# Redesigning a minibinder against elongation factor 1-beta

The target was elongation factor 1-beta from Nanoarchaeota, possibly a single domain of the protein.

Target sequence: MGKVIITLRVLPEDQSIEINNLLEKINEKISKIGGKYLQHYLKPIAFGISALEIKFVYPDKEFKEEEFIEEINSIEGISSAEIVNVTLSSL

Starting binder: MKYRAMALDNDTSKLSEPIEFESDGSEREIVLLALEKLKEKGLYGKNYDVLIQYEDDDGDINDIAFFPNPSN

A model of the two together, with the target as the first chain:
Amino acid sequence: MGKVIITLRVLPEDQSIEINNLLEKINEKISKIGGKYLQHYLKPIAFGISALEIKFVYPDKEFKEEEFIEEINSIEGISSAEIVNVTLSSL
Amino acid sequence: MKYRAMALDNDTSKLSEPIEFESDGSEREIVLLALEKLKEKGLYGKNYDVLIQYEDDDGDINDIAFFPNPSN
Repeated sequence: MGKVIITLRVLPEDQSIEINNLLEKINEKISKIGGKYLQHYLKPIAFGISALEIKFVYPDKEFKEEEFIEEINSIEGISSAEIVNVTLSSL
Repeated sequence: MKYRAMALDNDTSKLSEPIEFESDGSEREIVLLALEKLKEKGLYGKNYDVLIQYEDDDGDINDIAFFPNPSN
């Protein structure tokens, strides 16, 4: 019911990966499914690696998570991707 | 706790600069205060969604409330 905020977590393969390049490609995949980028942040994980977390608005329709994650994982330089949160409307 | 209130422009999909505030109140009190802050900045009305967040001790950005288009 209504649009939601989806939070995607992406782990780059190593410290050499250019985050802005990943973000650009991730945002292309988000737009493809009708999502709208909101914000991102880096979360330090361990050993000099930071997760990239992206929040985007997704419309009132079925979110095909497995297909989306496969698309994200196809991007060069990504070690793993997962949806870590879905924020529903607070109505 | 420290919270952030933001408005999402439905036409541009741009998120406003966060307005930070503190509250020890209930969720309802936090929402009302956030709405007041957004109104003071002219970031309230039918073209805006409201997003309220806080950052936890682990560095995660937690969405507390998301109100799509509070008018209409």

Every structure and binding outcome described here was predicted by computation, and none was measured.

## Variant 1: Ile64Asn and Phe66Asn

Both mutations fell in the binder's fourth strand. Ile64 only grazed target Ser90, while Phe66 lay against target Lys3, Val4 and Ile5 and hydrogen-bonded to Ser90 through its backbone.

The variant was predicted to bind far worse than its parent, the starting design, and had no reliable pose. Two small amides probably could not replace the lost hydrophobic surface, and asparagine is also a poor strand former.

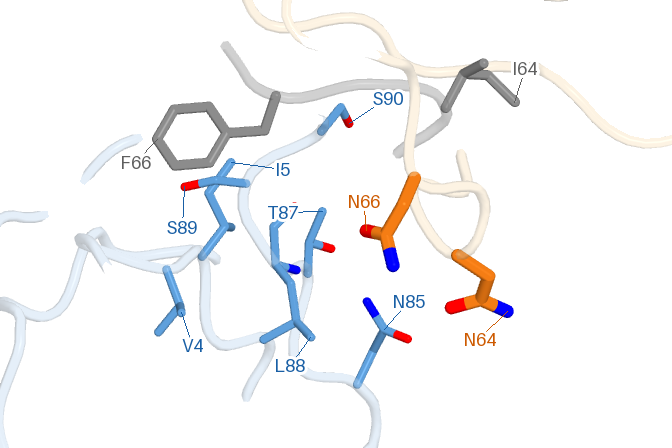
Phe66Asn and Ile64Asn laid onto the parent's pose near target Val4, Ile5 and Ser90, with old side chains gray, new ones orange and target residues blue. Throughout, dashed lines are the polar contacts of just the one model drawn; only those that persist from model to model count as bonds in the text.

## Variant 2: Asp49Tyr and Ile61Tyr

Binder Asp49, in the third strand, formed a salt bridge with target Lys3. Ile61, in the fourth, packed against target Tyr41 and Lys55, its backbone hydrogen-bonding to the lysine.

Predicted binding was reduced. Tyr49 rested on target Lys3 and Ser89 and hydrogen-bonded to the Lys3 backbone, but Tyr61 merely brushed its neighbors, and binder Leu8 and Asn10 lost their contacts. Either the missing charge pair or the looser fit at 61 could have been responsible.

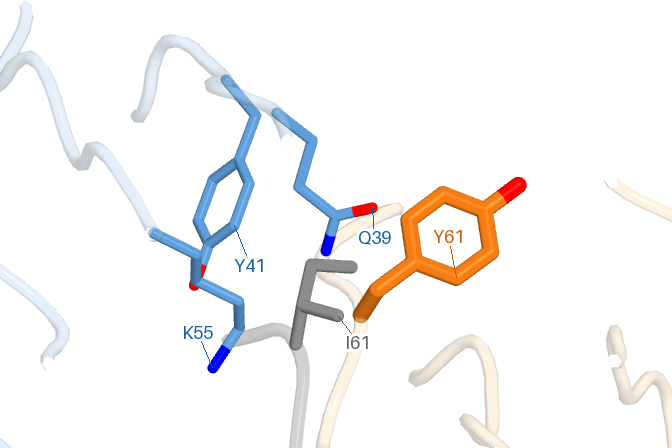
Ile61Tyr beside target Gln39, Tyr41 and Lys55.

## Variant 3: Leu51Ala and Ala65Leu

Leu51, in the binder's third strand, sat against target Ile5, and Ala65, in the fourth, just reached target Ser90.

This pair came out behind in the prediction, with no dependable pose. Alanine may have left Ile5 uncovered, or leucine may have crowded the area around Ser90.

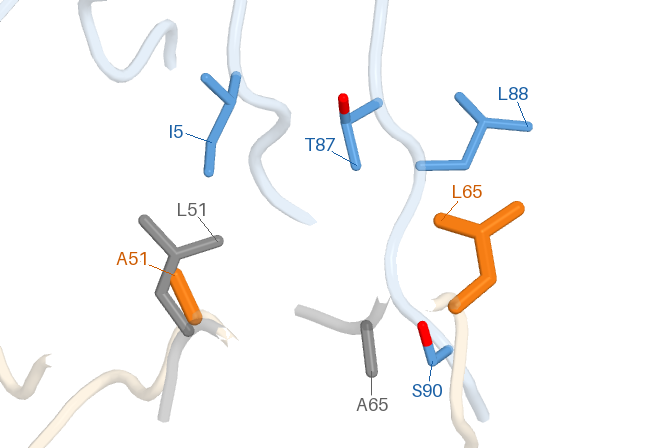
Leu51Ala and Ala65Leu laid onto the parent's pose near target Ile5, Thr87, Leu88 and Ser90.

## Variant 4: Ser13Ala

Binder Ser13 sat in a loop, in glancing contact with target Lys36 and Tyr37.

Predicted binding was essentially unchanged, and the parent was retained. Ala13 packed against Lys36, so the serine hydroxyl seemed dispensable, though removing it brought no clear gain here.

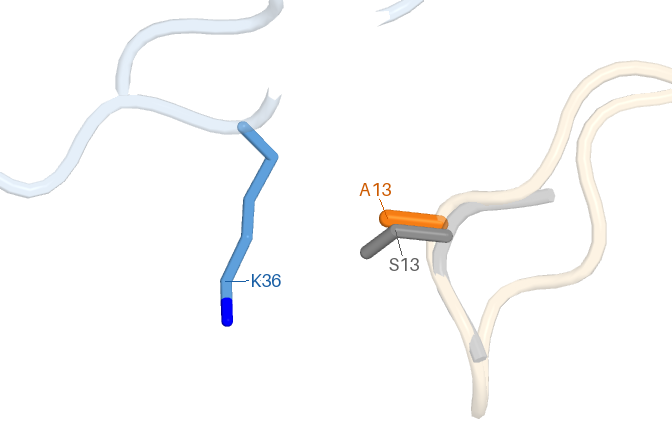
Ser13Ala next to target Lys36.

## Variant 5: Asp60Gln and Ile61Tyr

In the binder's fourth strand, Asp60 made a salt bridge with target Lys43 while lying close to the like-charged target Glu53. Ile61 rested on target Tyr41 and Lys55.

Together the mutations were expected to hurt. Gln60 packed against Tyr41 and Lys43, avoiding the like charge but giving up the salt bridge. Tyr61 again made only faint contact, which suggested a poor fit for the ring, although it was never tested alone.

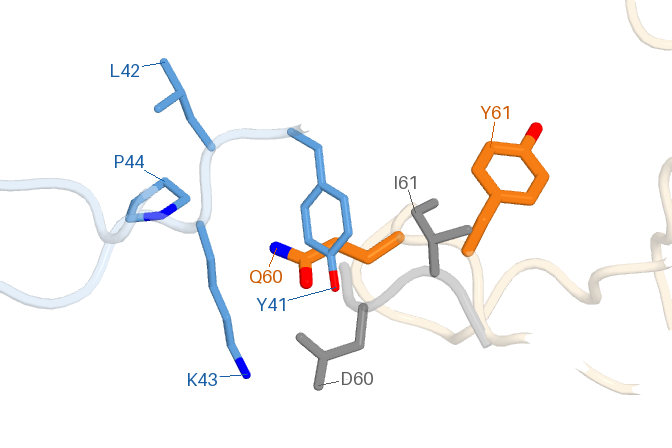
Asp60Gln and Ile61Tyr near target Tyr41 and Lys43, with the parent laid onto the new pose.

## Variant 6: Asp63Ala and Phe66Trp

Binder Asp63, also in the fourth strand, paired its charge with target Lys55 and hydrogen-bonded to target Thr87. Phe66 covered target Lys3, Val4 and Ile5.

The combination was predicted to be very harmful, and the binder could not be placed with confidence. Alanine can make neither of the aspartate's polar interactions, and tryptophan may have been too bulky for the phenylalanine's site.

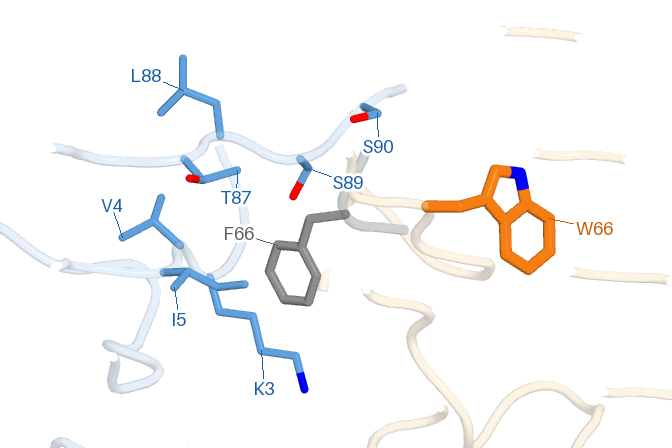
Phe66Trp laid onto the parent's pose near target Lys3, Val4, Ile5 and Ser90.

## Variant 7: Asn10Gln and Pro68Ser

These were both loop positions in the binder. Asn10 hydrogen-bonded to target Lys3, and Pro68 leaned on target Lys3 and Ser89.

The mutations were predicted to be harmless but offered no advantage, so they were not kept. Gln10 hardly reached Lys3 and Ser68 had no lasting contact, while binder Phe66 picked up Ser89. The original loop contacts apparently contributed little.

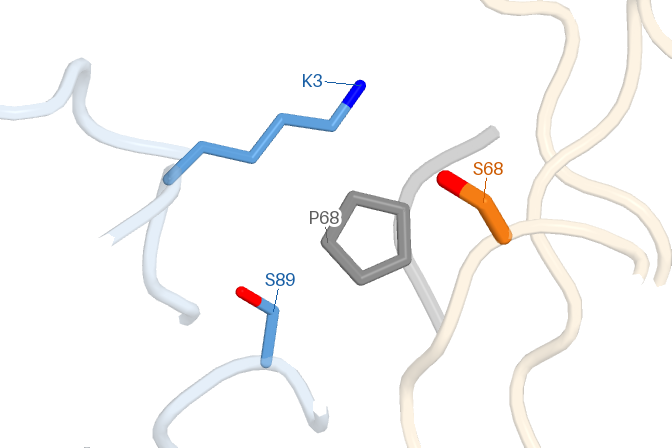
Pro68Ser near target Lys3 and Ser89.

## Variant 8: Asp49Gln

This single mutation put a neutral amide in place of the binder carboxylate that paired with target Lys3.

The variant was predicted to bind worse. Gln49 only skimmed the lysine. Binder Phe66 gained contact with target Ser89 but lost a hydrogen bond to Ser90, and Phe67 and Pro68 slipped off Ser90 and Ser89, respectively. The salt bridge probably helped to steady this end of the interface.

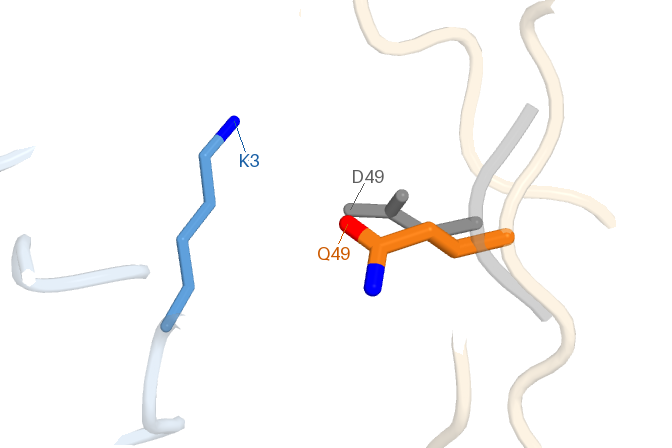
Asp49Gln beside target Lys3.

## Variant 9: Gln53Glu and Asp63Ala

Gln53, in the binder's third strand, hydrogen-bonded to target Gln39, while Asp63 engaged target Lys55 and Thr87.

The variant fell far behind in the prediction and yielded no trustworthy pose. Asp63Ala had now appeared in two severe losses, casting suspicion on the missing carboxylate. Glutamate at 53 could also have contributed, since it adds a charge and cannot donate a hydrogen bond as glutamine does.

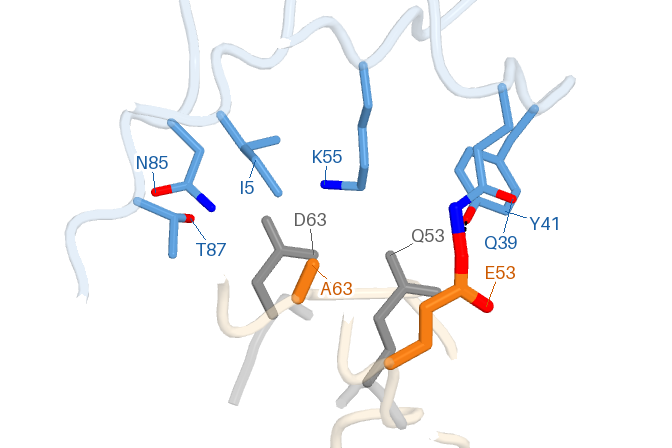
Asp63Ala and Gln53Glu near target Gln39, Lys55 and Thr87.

## Variant 10: Met6Lys and Gln53Leu

Both binder residues faced target Gln39. Met6, in the first strand, touched it lightly, and Gln53 hydrogen-bonded to it.

Predicted binding was sharply reduced, and no convincing complex emerged. Leucine cannot satisfy the target's amide, and a new lysine may be unwelcome on a target face already rich in lysines. The two effects could not be separated.

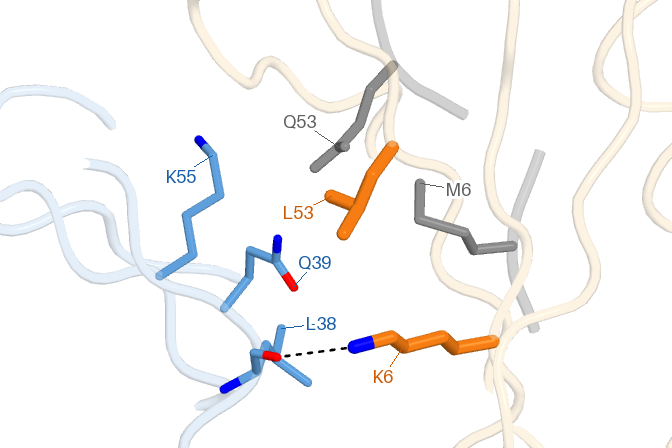
Gln53Leu and Met6Lys near target Leu38, Gln39 and Lys55.

## Variant 11: Leu8Ile and Asn69Asp

Leu8, in the binder's first strand, packed against target Leu38. Asn69, in a loop, had no persistent contact with the target.

This variant was predicted to bind far better and became the parent. Ile8 still met Leu38, and Asp69 remained free of steady contact. Elsewhere, the backbone of binder Ile61 gained a hydrogen bond to target Tyr41, and packing around target Ser89 and Ser90 was reshuffled. These modest changes did not explain so large a gain. Isoleucine's preference for strands, or the added negative charge, might have played a part.

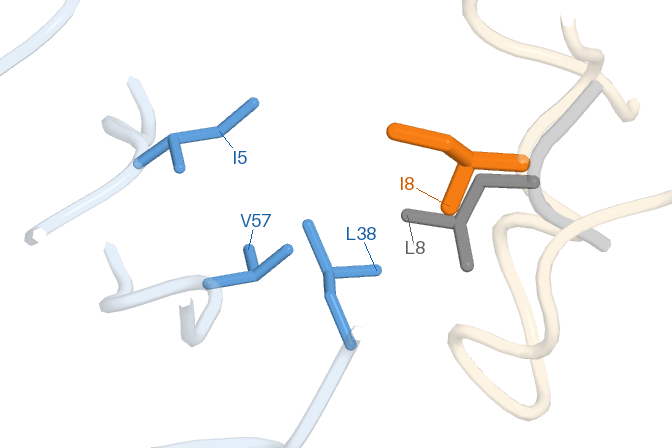
Leu8Ile near target Ile5, Leu38 and Val57.

## Variant 12: Ser13Ala

In the new parent, which carried Ile8 and Asp69, binder Ser13 packed against target Lys36.

Here alanine was expected to help, and it was carried forward. Ala13 kept Lys36 and also reached target Val57, although binder Asn10 lost its hydrogen bond to target Lys3. The same mutation had been neutral in the starting design. The new parent probably seated this loop closer to the target, where a methyl group suited the nonpolar surface better than a hydroxyl.

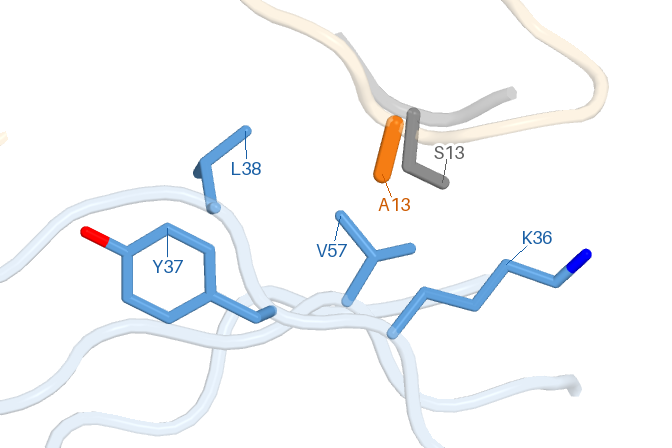
Ser13Ala near target Lys36, Tyr37, Leu38 and Val57.

## Variant 13: Ile8Leu

Binder Ile8, which lay against target Leu38, was returned to leucine, with Ala13 and Asp69 left in place.

The reversion came out far behind in the prediction. Leu8 still packed on Leu38, and binder Asn10 even recovered its hydrogen bond to target Lys3, so the contacts did not account for the loss. This variant did isolate position 8, showing that isoleucine mattered in this background. Its beta-branched side chain may have stiffened the strand or fitted Leu38 more closely.

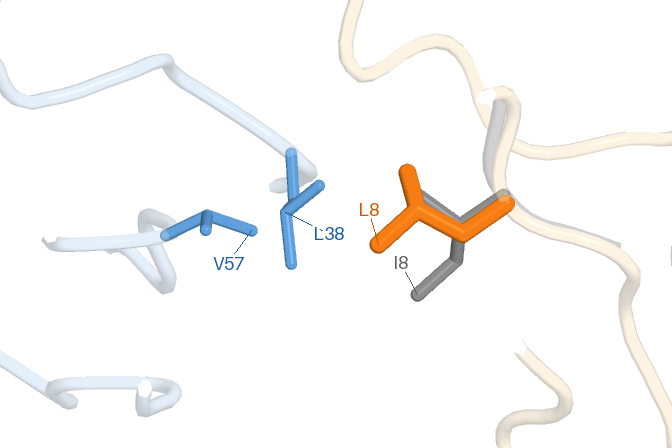
Ile8Leu near target Leu38 and Val57.

## Variant 14: Ala13Asn and Asp63Gly

Binder Ala13 nestled against target Lys36 and Val57, and Asp63 still held target Lys55 and Thr87.

These mutations were expected to hurt badly, and the pose became uncertain. Asparagine may have been too large and polar for the spot beside Val57. Glycine removed the carboxylate at 63 and probably loosened the strand as well.

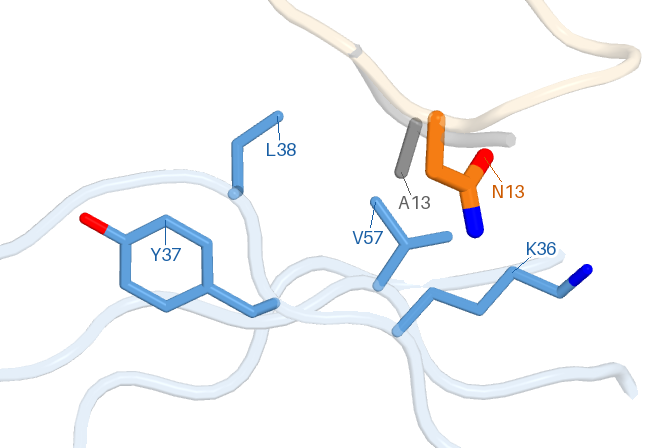
Ala13Asn laid onto the parent's pose near target Lys36, Tyr37, Leu38 and Val57.

## Variant 15: Asp49Ala and Ile61Lys

Binder Asp49 formed its salt bridge with target Lys3. Ile61 packed against target Tyr41 and Lys55, and its backbone hydrogen-bonded to both.

The variant was predicted to bind much worse, with no credible docking arrangement. Both mutations plausibly worked against the target's lysines, one by removing the partner of Lys3 and the other by placing a positive charge beside Lys55.

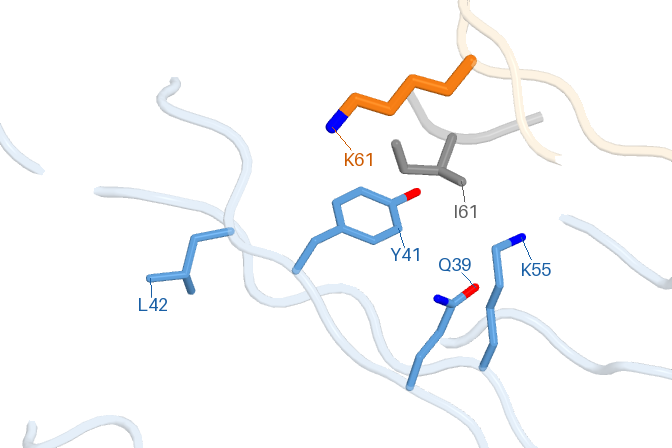
Ile61Lys laid onto the parent's pose near target Gln39, Tyr41, Leu42 and Lys55.

## Variant 16: Gln53Asn and Phe66Tyr

Binder Gln53 hydrogen-bonded to target Gln39. Phe66 lay across target Lys3, Val4, Ile5, Thr87 and Ser89, and paired backbone to backbone with Ser90.

Predicted binding was improved, and both mutations were kept. Asn53 preserved the hydrogen bond to Gln39, but the pose shifted and Tyr66 moved onto target Leu91. Binder Phe67 now covered Lys3, Val4 and Ile5, while Ala65 paired with the Ser90 backbone and touched Ile5, which Leu51 had left. Glu27, in the binder's helix, gained a hydrogen bond to Ser90. The benefit may have come from this rearrangement, and neither mutation could be credited alone.

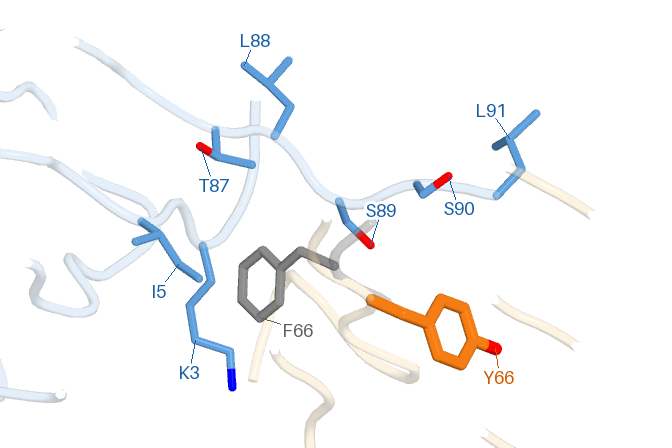
Phe66Tyr near target Lys3, Ile5, Ser90 and Leu91.

## The resulting design

Variant 16 was the best overall, carrying Leu8Ile, Ser13Ala, Gln53Asn, Phe66Tyr and Asn69Asp. It was predicted to bind far better than the starting design, with a confidently modelled interface.

Final binder: MKYRAMAIDNDTAKLSEPIEFESDGSEREIVLLALEKLKEKGLYGKNYDVLINYEDDDGDINDIAYFPDPSN

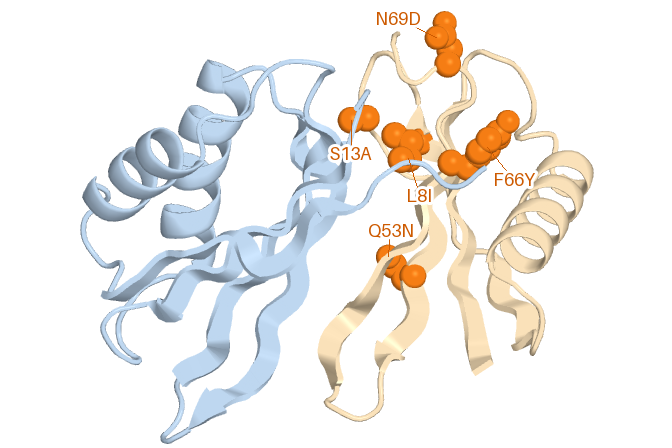
The whole final complex, with the target pale blue, the binder pale orange and side chains that differ from the start shown as orange spheres.

## What this target wants from a binder

The predictions favored aspartates at binder positions 49, 60 and 63, facing target Lys3, Lys43 and Lys55. Every variant lacking one of them fell behind, although only Asp49 was tested alone. Opposite target Gln39, they favored a neutral amide at 53, either glutamine or asparagine.

Among the nonpolar contacts, the clearest preference was for isoleucine over leucine at 8, against target Leu38. Alanine at 13, beside target Lys36, helped only after Ile8 and Asp69 were in place. Isoleucine at 61 suited target Tyr41 and Lys55. Both poses placed a phenylalanine over target Lys3, Val4 and Ile5, first from position 66 and then from 67, and both paired the binder's fourth strand with the Ser90 backbone. The loop contacts of binder Asn10 and Pro68 appeared expendable.

The predictions argued for keeping those aspartates and against leucine at 8. More tentatively, because the mutations came in pairs, they disfavored tyrosine or lysine at 61, glutamate or leucine at 53, and asparagine or tryptophan at 66.